Side-chain substitutions in an antibody Fv against a cyanobacterial ferredoxin-type protein

The starting design is an antibody Fv set against a 2Fe-2S ferredoxin-type domain-containing protein from Cyanobacteriota. All structures and binding effects described here are computed predictions, not laboratory measurements.

Target sequence: MMIIQVRFLPDDITIEAQPGEPMLEVAKRAGISIPTGCLMGSCHACEVELEDGTPICACISAIPPGSQSITISLYTDLGW

Starting design: VH: QVQLQESGPGLVKPSETLSLTCTVSGFSVSDANNHWVRQAPGKGLEWLGVINSSGNTNYNTPFTSRLTISVDTSKNQFSLKLSSVTAADTAVYYCARTGRYHHWHWGQGTLVTVSS VL: EIVLTQSPDFQSVTPKEKVTITCRASQSLKALLHWYQQKPDQSPKLLIKHYTILESGIPSRFSGSGSGTDFTLTINSLEAEDAATYYCQQSYTLPLTFGQGTKLEIK

Co-folded model of the target and the binder:
């Protein structure tokens, strides 16, 4: 009943999750590797961006309630 | 708020070097990837190259021998030099910026005409 | 180099019609396909990023769909102000490339 569709960008992978699941565990289930560092939200290694442009630290975040779907964009070092 | 503005001569003679500068405001030029894109009159968009936040460049294949993109951090600017121009290089030149998460910002463009 | 092929090159349309524009990539792009609108004498304006996400301030009559190599921009109920040239652009690999453009005119 409480199933949220979580879309990870840019890989374009969608996976089902429940509200309150740790975001890193949902990403891991989807085969998505989110870089980590301090695991305390201070180093920004795990920074991702929500659909509205809000940056969050994935390592200390859970899947929020209230939507049928959310989109999470990984920070990309363009390397170009 | 982020703004980019192209500047430089609007007329360049054949065989000379086209030189343009993009002035960036609202953020540091070294905190993003800085691109040049052009559009010949009545034609589509053509990506020319990029200088990344580490100062490394990548140029579209047809331009590798003629194109130089550089940065001047003291003026918060990045620049284009295209040598040995011909009439085929007549175009509107845009500077553009990408940061993380693929957010793009574009300048207004400047027309450069290559003519005797 | 990734080639993006748009269809059609040109379309003359009646206001309030539904318009579809396609972009086919020479290889899979994942979600790294974006749509731009360009009106005469203006810079390109980002409409849709990651082929489905509307940029802030873009009317909801614009939408994007697709998968992998085949992408579609849809305008539901065309407005006169939507007359423009539309480009797809990939950011999957260098060199960055654009489709050849689709020009929409109002009948």
């Amino acid at each position: 009943m409480m199933i949220i569709q979580v879309r990870f960008l840019p890989d374009d992978i969608t996976i089902e999750a429940q509200p309150g699941e740790p975001m890193l565990e949902v990403a891991k289930r989807a085969g998505i590797s989110i870089p980590t560092g301090c695991l305390m939200g201070s180093c920004h290694a795990c920074e991702v961006e929500l659909e509205d442009g809000t940056p969050i630290c994935a390592c200390i975040s859970a899947i929020p309630p209230g939507s049928q779907s959310i989109t999470i964009s990984l920070y990309t070092d363009l390397g170009w | 708020q982020v703004q980019l503005q192209e500047s430089g001569p609007g007329l360049v003679k054949p065989s000379e070097t086209l030189s343009l500068t993009c002035t960036v405001s609202g953020f540091s030029v070294s905190d993003a990837n800085n691109h040049w894109v052009r559009q010949a009159p009545g034609k589509g968009l053509e990506w020319l190259g990029v200088i990344n936040s580490s100062g490394n460049t990548n140029y579209n294949t047809p331009f590798t021998s003629r194109l130089t993109i550089s940065v001047d951090t003291s003026k918060n600017q990045f620049s284009l030099k295209l040598s040995s121009v011909t009439a085929a290089d007549t175009a509107v030149y845009y500077c553009a910026r990408t940061g993380r998460y693929h957010h793009w910002h574009w300048g207004q463009g400047t027309l450069v005409t290559v003519s005797s | 180099e990734i080639v993006l092929t748009q269809s059609p090159d040109f379309q003359s349309v009646t206001p309030k019609e539904k318009v579809t524009i396609t972009c086919r990539a020479s290889q899979s792009l994942k979600a790294l396909l974006h749509w731009y609108q360009q009106k005469p004498d203006q810079s390109p304006k980002l409409l849709i990023k990651h082929y489905t996400i509307l940029e802030s301030g873009i009317p909801s009559r614009f939408s994007g769909s697709g998968s992998g190599t085949d992408f579609t921009l849809t305008i539901n109920s065309l407005e006169a102000e939507d007359a423009a040239t539309y480009y797809c652009q990939q950011s999957y690999t260098l060199p960055l490339t654009f489709g050849q453009g689709t020009k929409l005119e109002i009948k």

Numbering is sequential along each chain. Binder residues carry the prefix VH or VL, and unprefixed residues belong to the target.

In CDR-H3, VH Y101 lies across V48, E49 and S73 to Y75, while VH R100 forms a salt bridge with E47. CDR-L1 and CDR-L2 meet the strand and loop from R7 to D12, and both chains gather around W80. Each step alters the parent sequence, meaning the best design so far, and is compared with it.

1. Problem: What does VL L94Y do in CDR-L3? Solution: It ranks about level with the parent sequence and is not kept. Tyrosine rests against W80 as leucine does. Elsewhere, VH N52 and VH Y101 lose hydrogen bonds and VH H102 leaves L78, at no evident net cost.

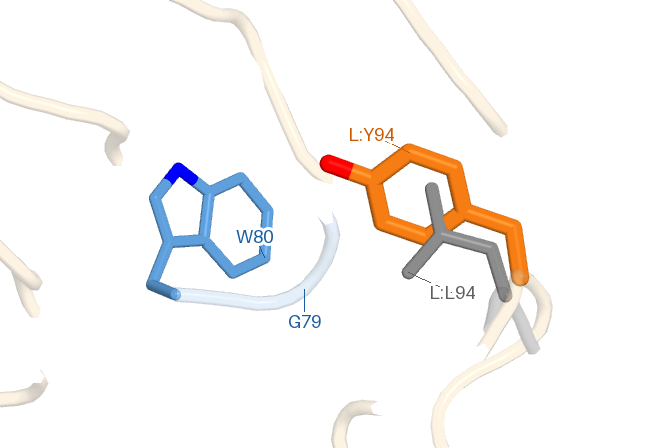
VL L94Y is shown near G79 and W80, with the old side chain gray, the new one orange and target residues blue. In every panel, a dashed line is a polar contact in that particular model; a bond that most other predictions lack is treated as absent in the text.

2. Problem: How do VH Y101F and VH H102Q fare in CDR-H3? Solution: The pair ranks better and enters the parent sequence. Phenylalanine gives up the hydrogen bond to E47 but covers E47 to E49 and S73 to Y75. Glutamine grazes T76 in place of histidine's contact with L78. VH R100 also settles against E47, and VL Y51 gains a hydrogen bond to R7. The ring's hydroxyl seems dispensable, though neither substitution can be credited alone.

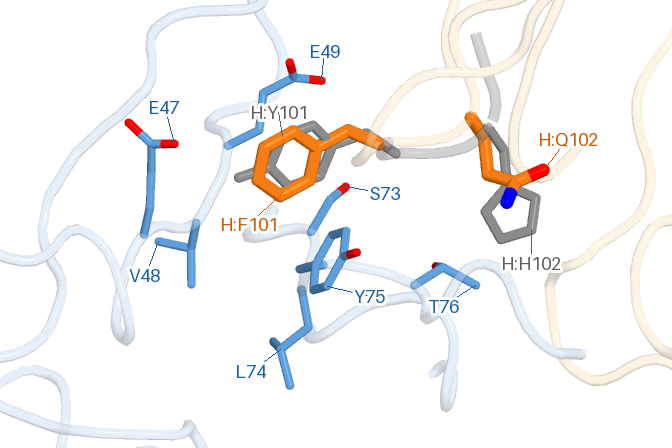
VH Y101F and VH H102Q appear with E47 to E49 and S73 to T76.

3. Problem: What follows from VH S53T in CDR-H2 with VL Y51N in CDR-L2? Solution: The design is predicted to bind worse. VL Y51 hydrogen-bonds to R7 and D12, whereas the shorter asparagine holds neither. VH position 53 makes no lasting contact in either form, so the lost tyrosine is the likelier cause.

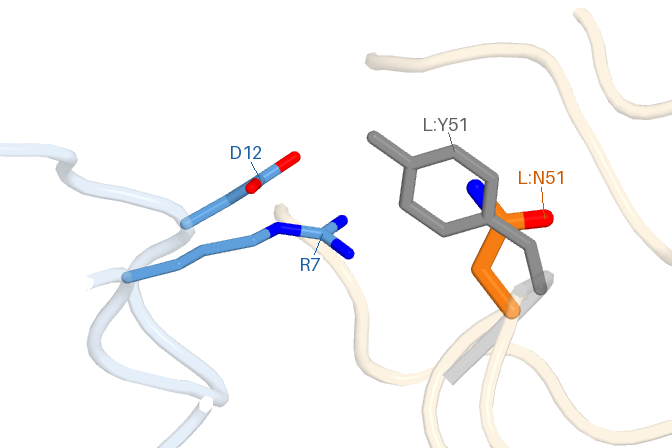
VL Y51N is shown beside R7 and D12.

4. Problem: What is the effect of VH F101R? Solution: It ranks far worse. Arginine forms salt bridges with E47 and E49 and touches P55, but abandons V48 and S73 to Y75. Charge pairing apparently cannot replace a ring lying flat on this patch, despite the acidic surroundings.

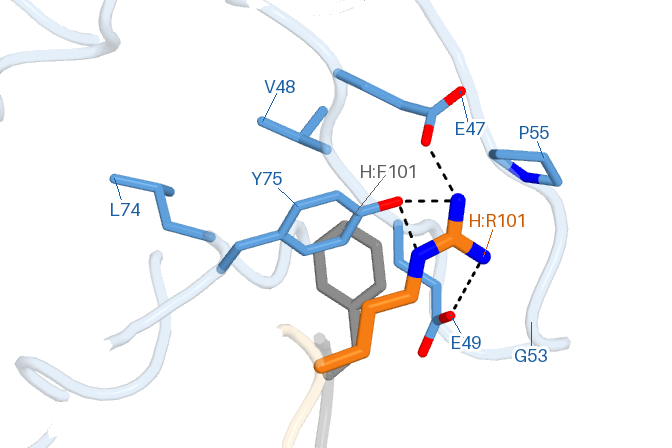
VH F101R is drawn with E47 to E49, P55, L74 and Y75.

5. Problem: How does the design respond to VL K30Y in CDR-L1 and VL I53K in CDR-L2? Solution: It is far inferior by the score. In the parent sequence, VL K30 pairs with D11 and VL I53 leans on L9 and E51. The variant cannot be placed reliably, so its contacts are unknown. Removing a salt bridge and putting a charge beside L9 may both contribute.

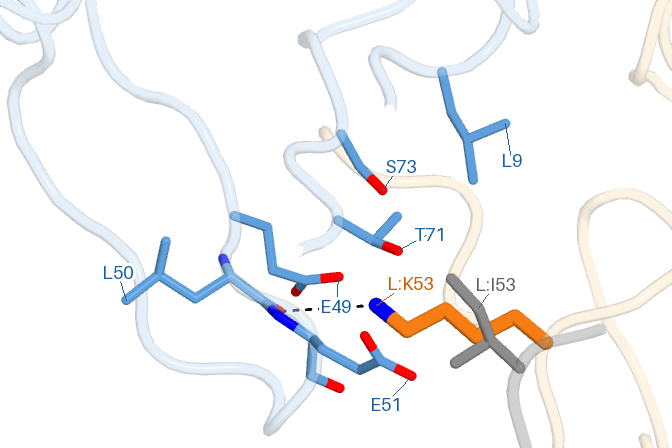
VL I53K appears with L9, E49 to E51, T71 and S73.

6. Problem: What comes of VH T98I in CDR-H3 together with VL I53W? Solution: Predicted binding is much worse. Isoleucine firms up threonine's faint contact with L78, and tryptophan keeps L9 and E51 while spreading onto E49, L50, T71 and S73. These added contacts do not explain the result, although the extra bulk could strain the fit.

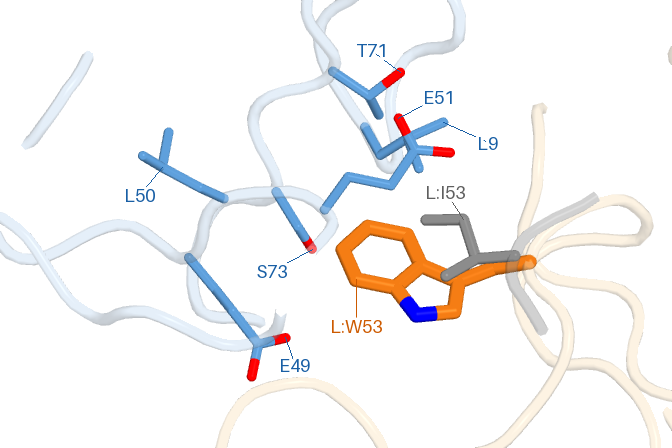
VL I53W is shown among L9, E49 to E51, T71 and S73.

7. Problem: Where do VH S53N and VH F101L leave the design? Solution: It ranks worse. VH position 53 stays out of steady contact, and leucine retains only E49 and Y75 from the ring's footprint. That smaller coverage probably outweighs a new hydrogen bond from VH Q102 to the T76 backbone.

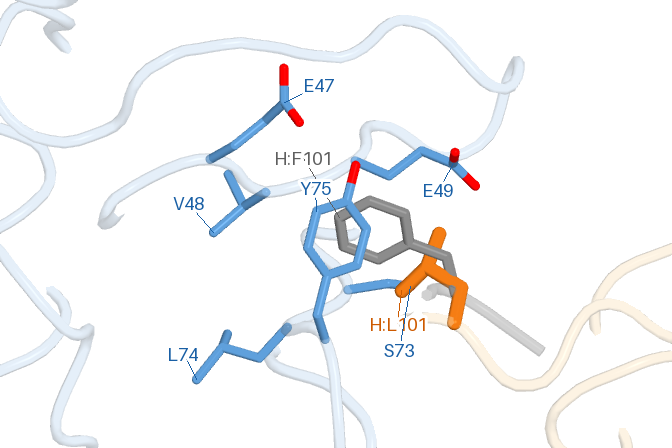
VH F101L is drawn with E47 to E49 and S73 to Y75.

8. Problem: What happens with VL K49A in the framework and VL S91L in CDR-L3? Solution: The variant is inferior by the score. Alanine removes the salt bridge between VL K49 and the target's E49, while leucine just brushes L78 where serine has no regular partner. The missing charge pair is a plausible cause, but it is not tested separately.

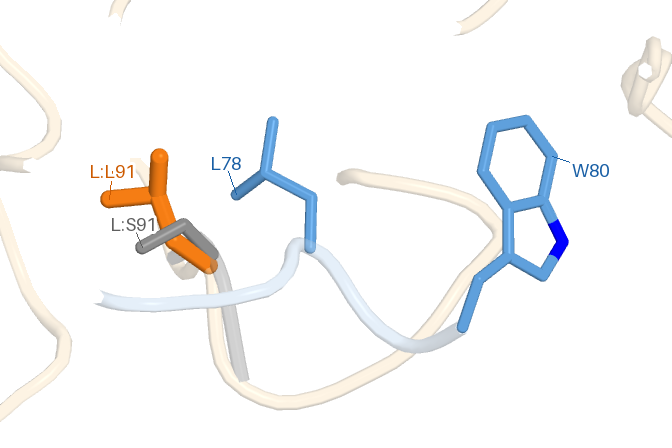
VL S91L appears near L78 and W80.

9. Problem: How does VH N52F fare in CDR-H2? Solution: It is predicted to bind worse. Asparagine has no stable contact in this parent sequence. Phenylalanine reaches G79 and W80, but VH N33 loses L78, suggesting that the ring disturbs how the target's tail sits.

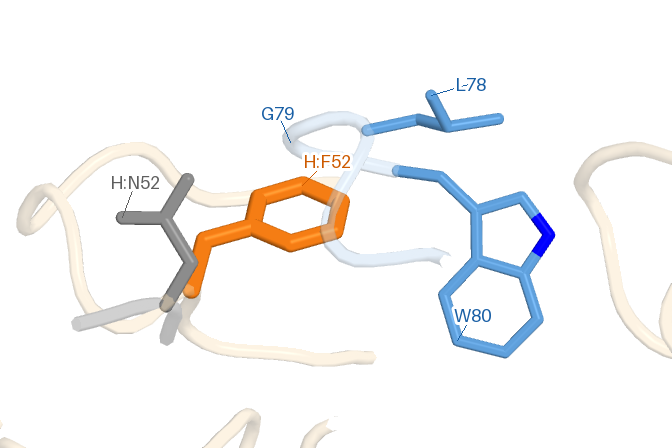
VH N52F is shown with L78, G79 and W80.

10. Problem: What does VH R100V change? Solution: The design ranks worse. Valine preserves the contact with Y75 and the main-chain hydrogen bond with T76, but loses both the salt bridge and the packing with E47. Arginine's charge and reach therefore seem to matter.

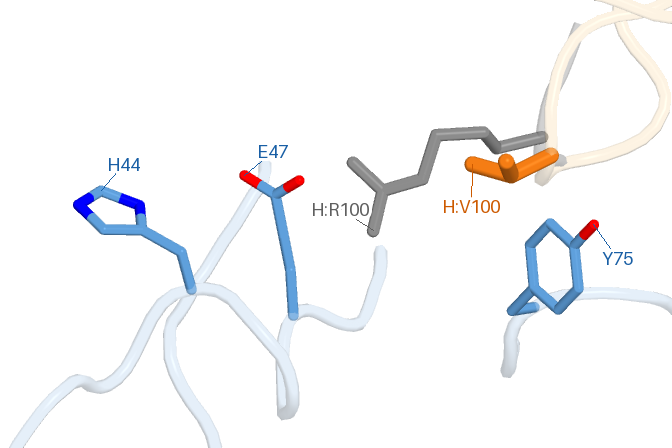
VH R100V is drawn beside H44, E47 and Y75.

11. Problem: What results from VH N33M in CDR-H1 with VH S53T? Solution: The ranking is essentially unchanged, and the parent sequence stays. Methionine keeps L78 and adds W80, while threonine, like serine, finds no steady partner. VH R100 packs less against E47, which may offset any gain.

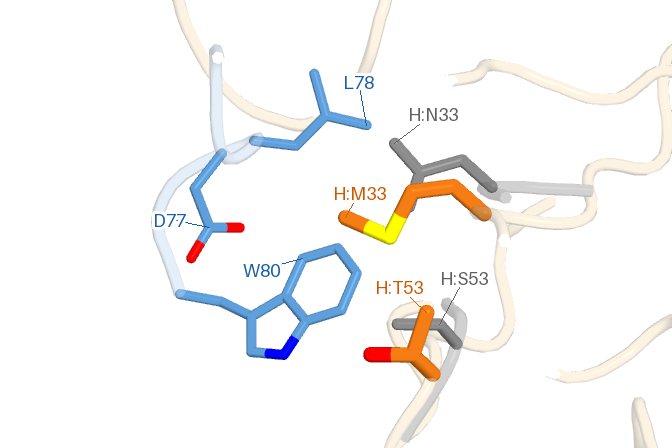
VH N33M and VH S53T appear with D77, L78 and W80.

12. Problem: How do VH N52W and VH T98F compare with the parent sequence? Solution: They rank far worse. Of the original residues, only VH T98 reaches the target, lightly at L78. The variant yields no dependable arrangement, so crowding of the tail by two large rings is only a guess.

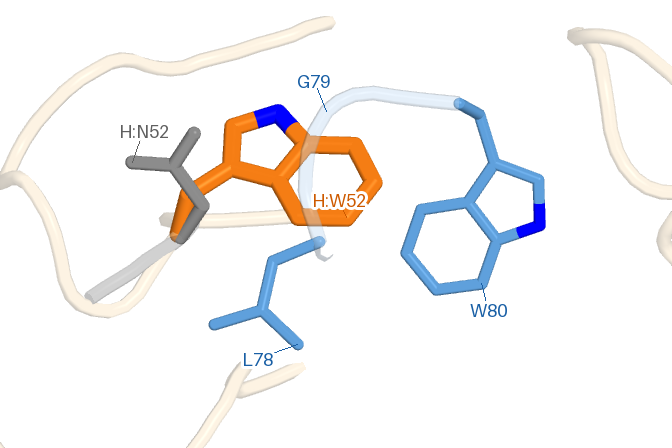
VH N52W, laid onto the parent sequence's pose, is shown with L78, G79 and W80.

13. Problem: What is the outcome of VH R100Y with VL I53H? Solution: The pair is predicted to bind far worse. It replaces both the arginine paired with E47 and the isoleucine against L9 and E51. The modelled complex is too uncertain to show new contacts, and either loss could contribute.

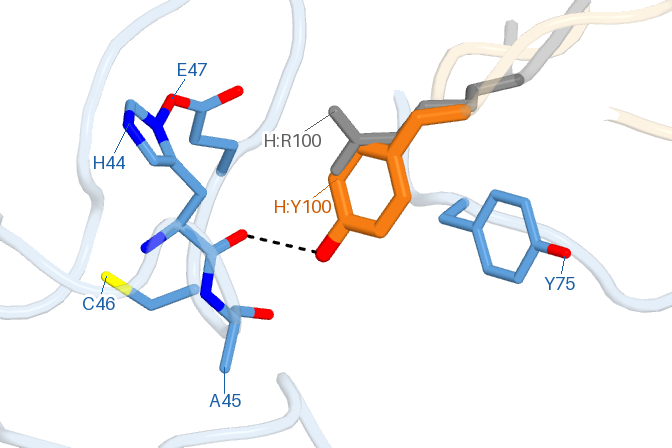
VH R100Y is drawn with H44 to E47 and Y75.

14. Problem: What do VH Q102N and VL I53V do together? Solution: The result is inferior by the score. Asparagine turns a glancing contact with T76 into packing and a hydrogen bond, but valine scarcely reaches L9 and E51. The looser fit there may cost more than the new bond returns.

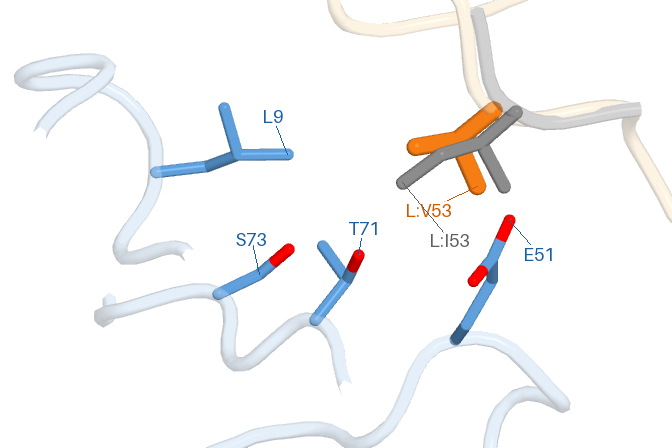
VL I53V appears with L9, E51, T71 and S73.

15. Problem: What is the effect of VL L94M? Solution: It ranks better and is carried into the parent sequence. Methionine keeps leucine's contact with W80 and also reaches L78. Nearby, VH N33 gains a hydrogen bond to D77, VH V50 meets L78 and VH N56 meets W80, although VH R100 packs less against E47. A flexible, unbranched side chain seems to seat the tail better than leucine or tyrosine.

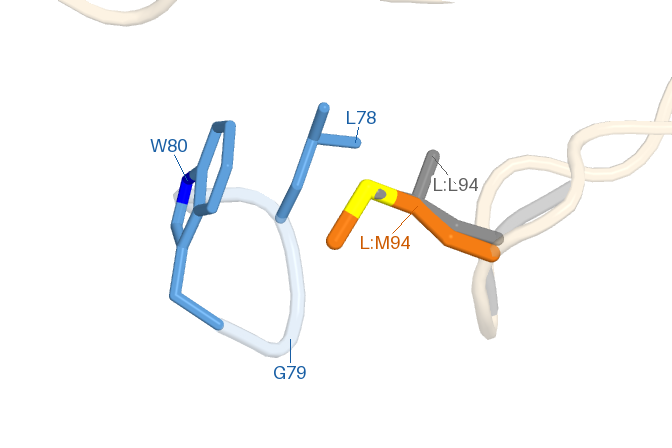
VL L94M is shown beside L78, G79 and W80.

16. Problem: How do VH Q102H and VL I53L fare? Solution: They are predicted to bind worse. Histidine loses the light touch on T76, while leucine keeps L9 and E51 and adds T71. T76 also loses its backbone hydrogen bond with VH R100 and its contact with VL L32. That loosening may explain the decline, and either substitution could cause it.

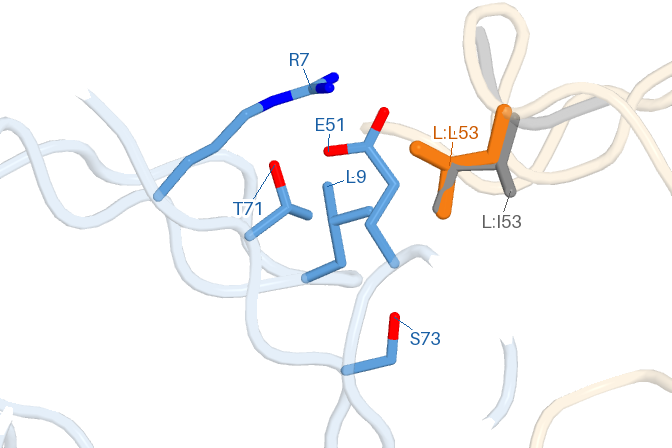
VL I53L is drawn with R7, L9, E51, T71 and S73.

The best design overall comes from step 15 and carries VH Y101F, VH H102Q and VL L94M. It ranks far better than the starting design, and its interface is predicted with moderate confidence.

Final design: VH: QVQLQESGPGLVKPSETLSLTCTVSGFSVSDANNHWVRQAPGKGLEWLGVINSSGNTNYNTPFTSRLTISVDTSKNQFSLKLSSVTAADTAVYYCARTGRFQHWHWGQGTLVTVSS VL: EIVLTQSPDFQSVTPKEKVTITCRASQSLKALLHWYQQKPDQSPKLLIKHYTILESGIPSRFSGSGSGTDFTLTINSLEAEDAATYYCQQSYTMPLTFGQGTKLEIK

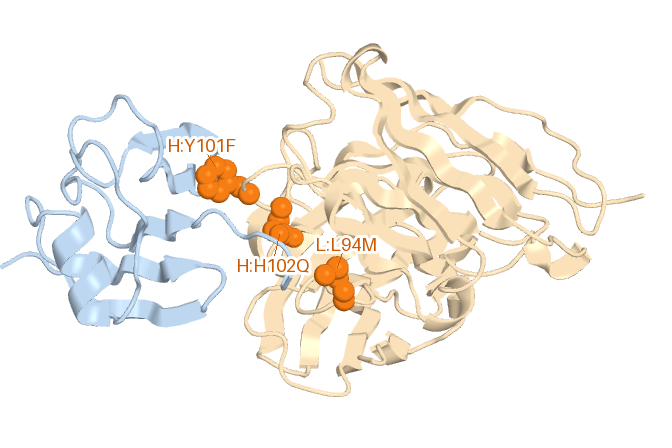
The whole final complex shows the target in pale blue and the binder in pale orange, with side chains that differ from the start as orange spheres.

Against this target, the predictions favor an aromatic ring, best seen with phenylalanine, at VH 101 over E47 to E49 and S73 to Y75. Positive charge is favored beside that ring, with VH R100 meeting E47 and VL K49 meeting E49. Along the neighboring surface, they favor keeping VL K30 at D11, the hydrogen-bonding VL Y51 at R7 and D12, and isoleucine at VL 53 against L9 and E51. The evidence for these VL positions, and for glutamine at VH 102, comes only from paired substitutions.

At L78 and W80, the predictions favor a flexible, hydrophobic methionine at VL 94. They disfavor arginine or leucine in place of the central ring, removal of the salt bridges, and added bulk at VH 52, VH 98 or VL 53, even where a larger side chain touches more of the target.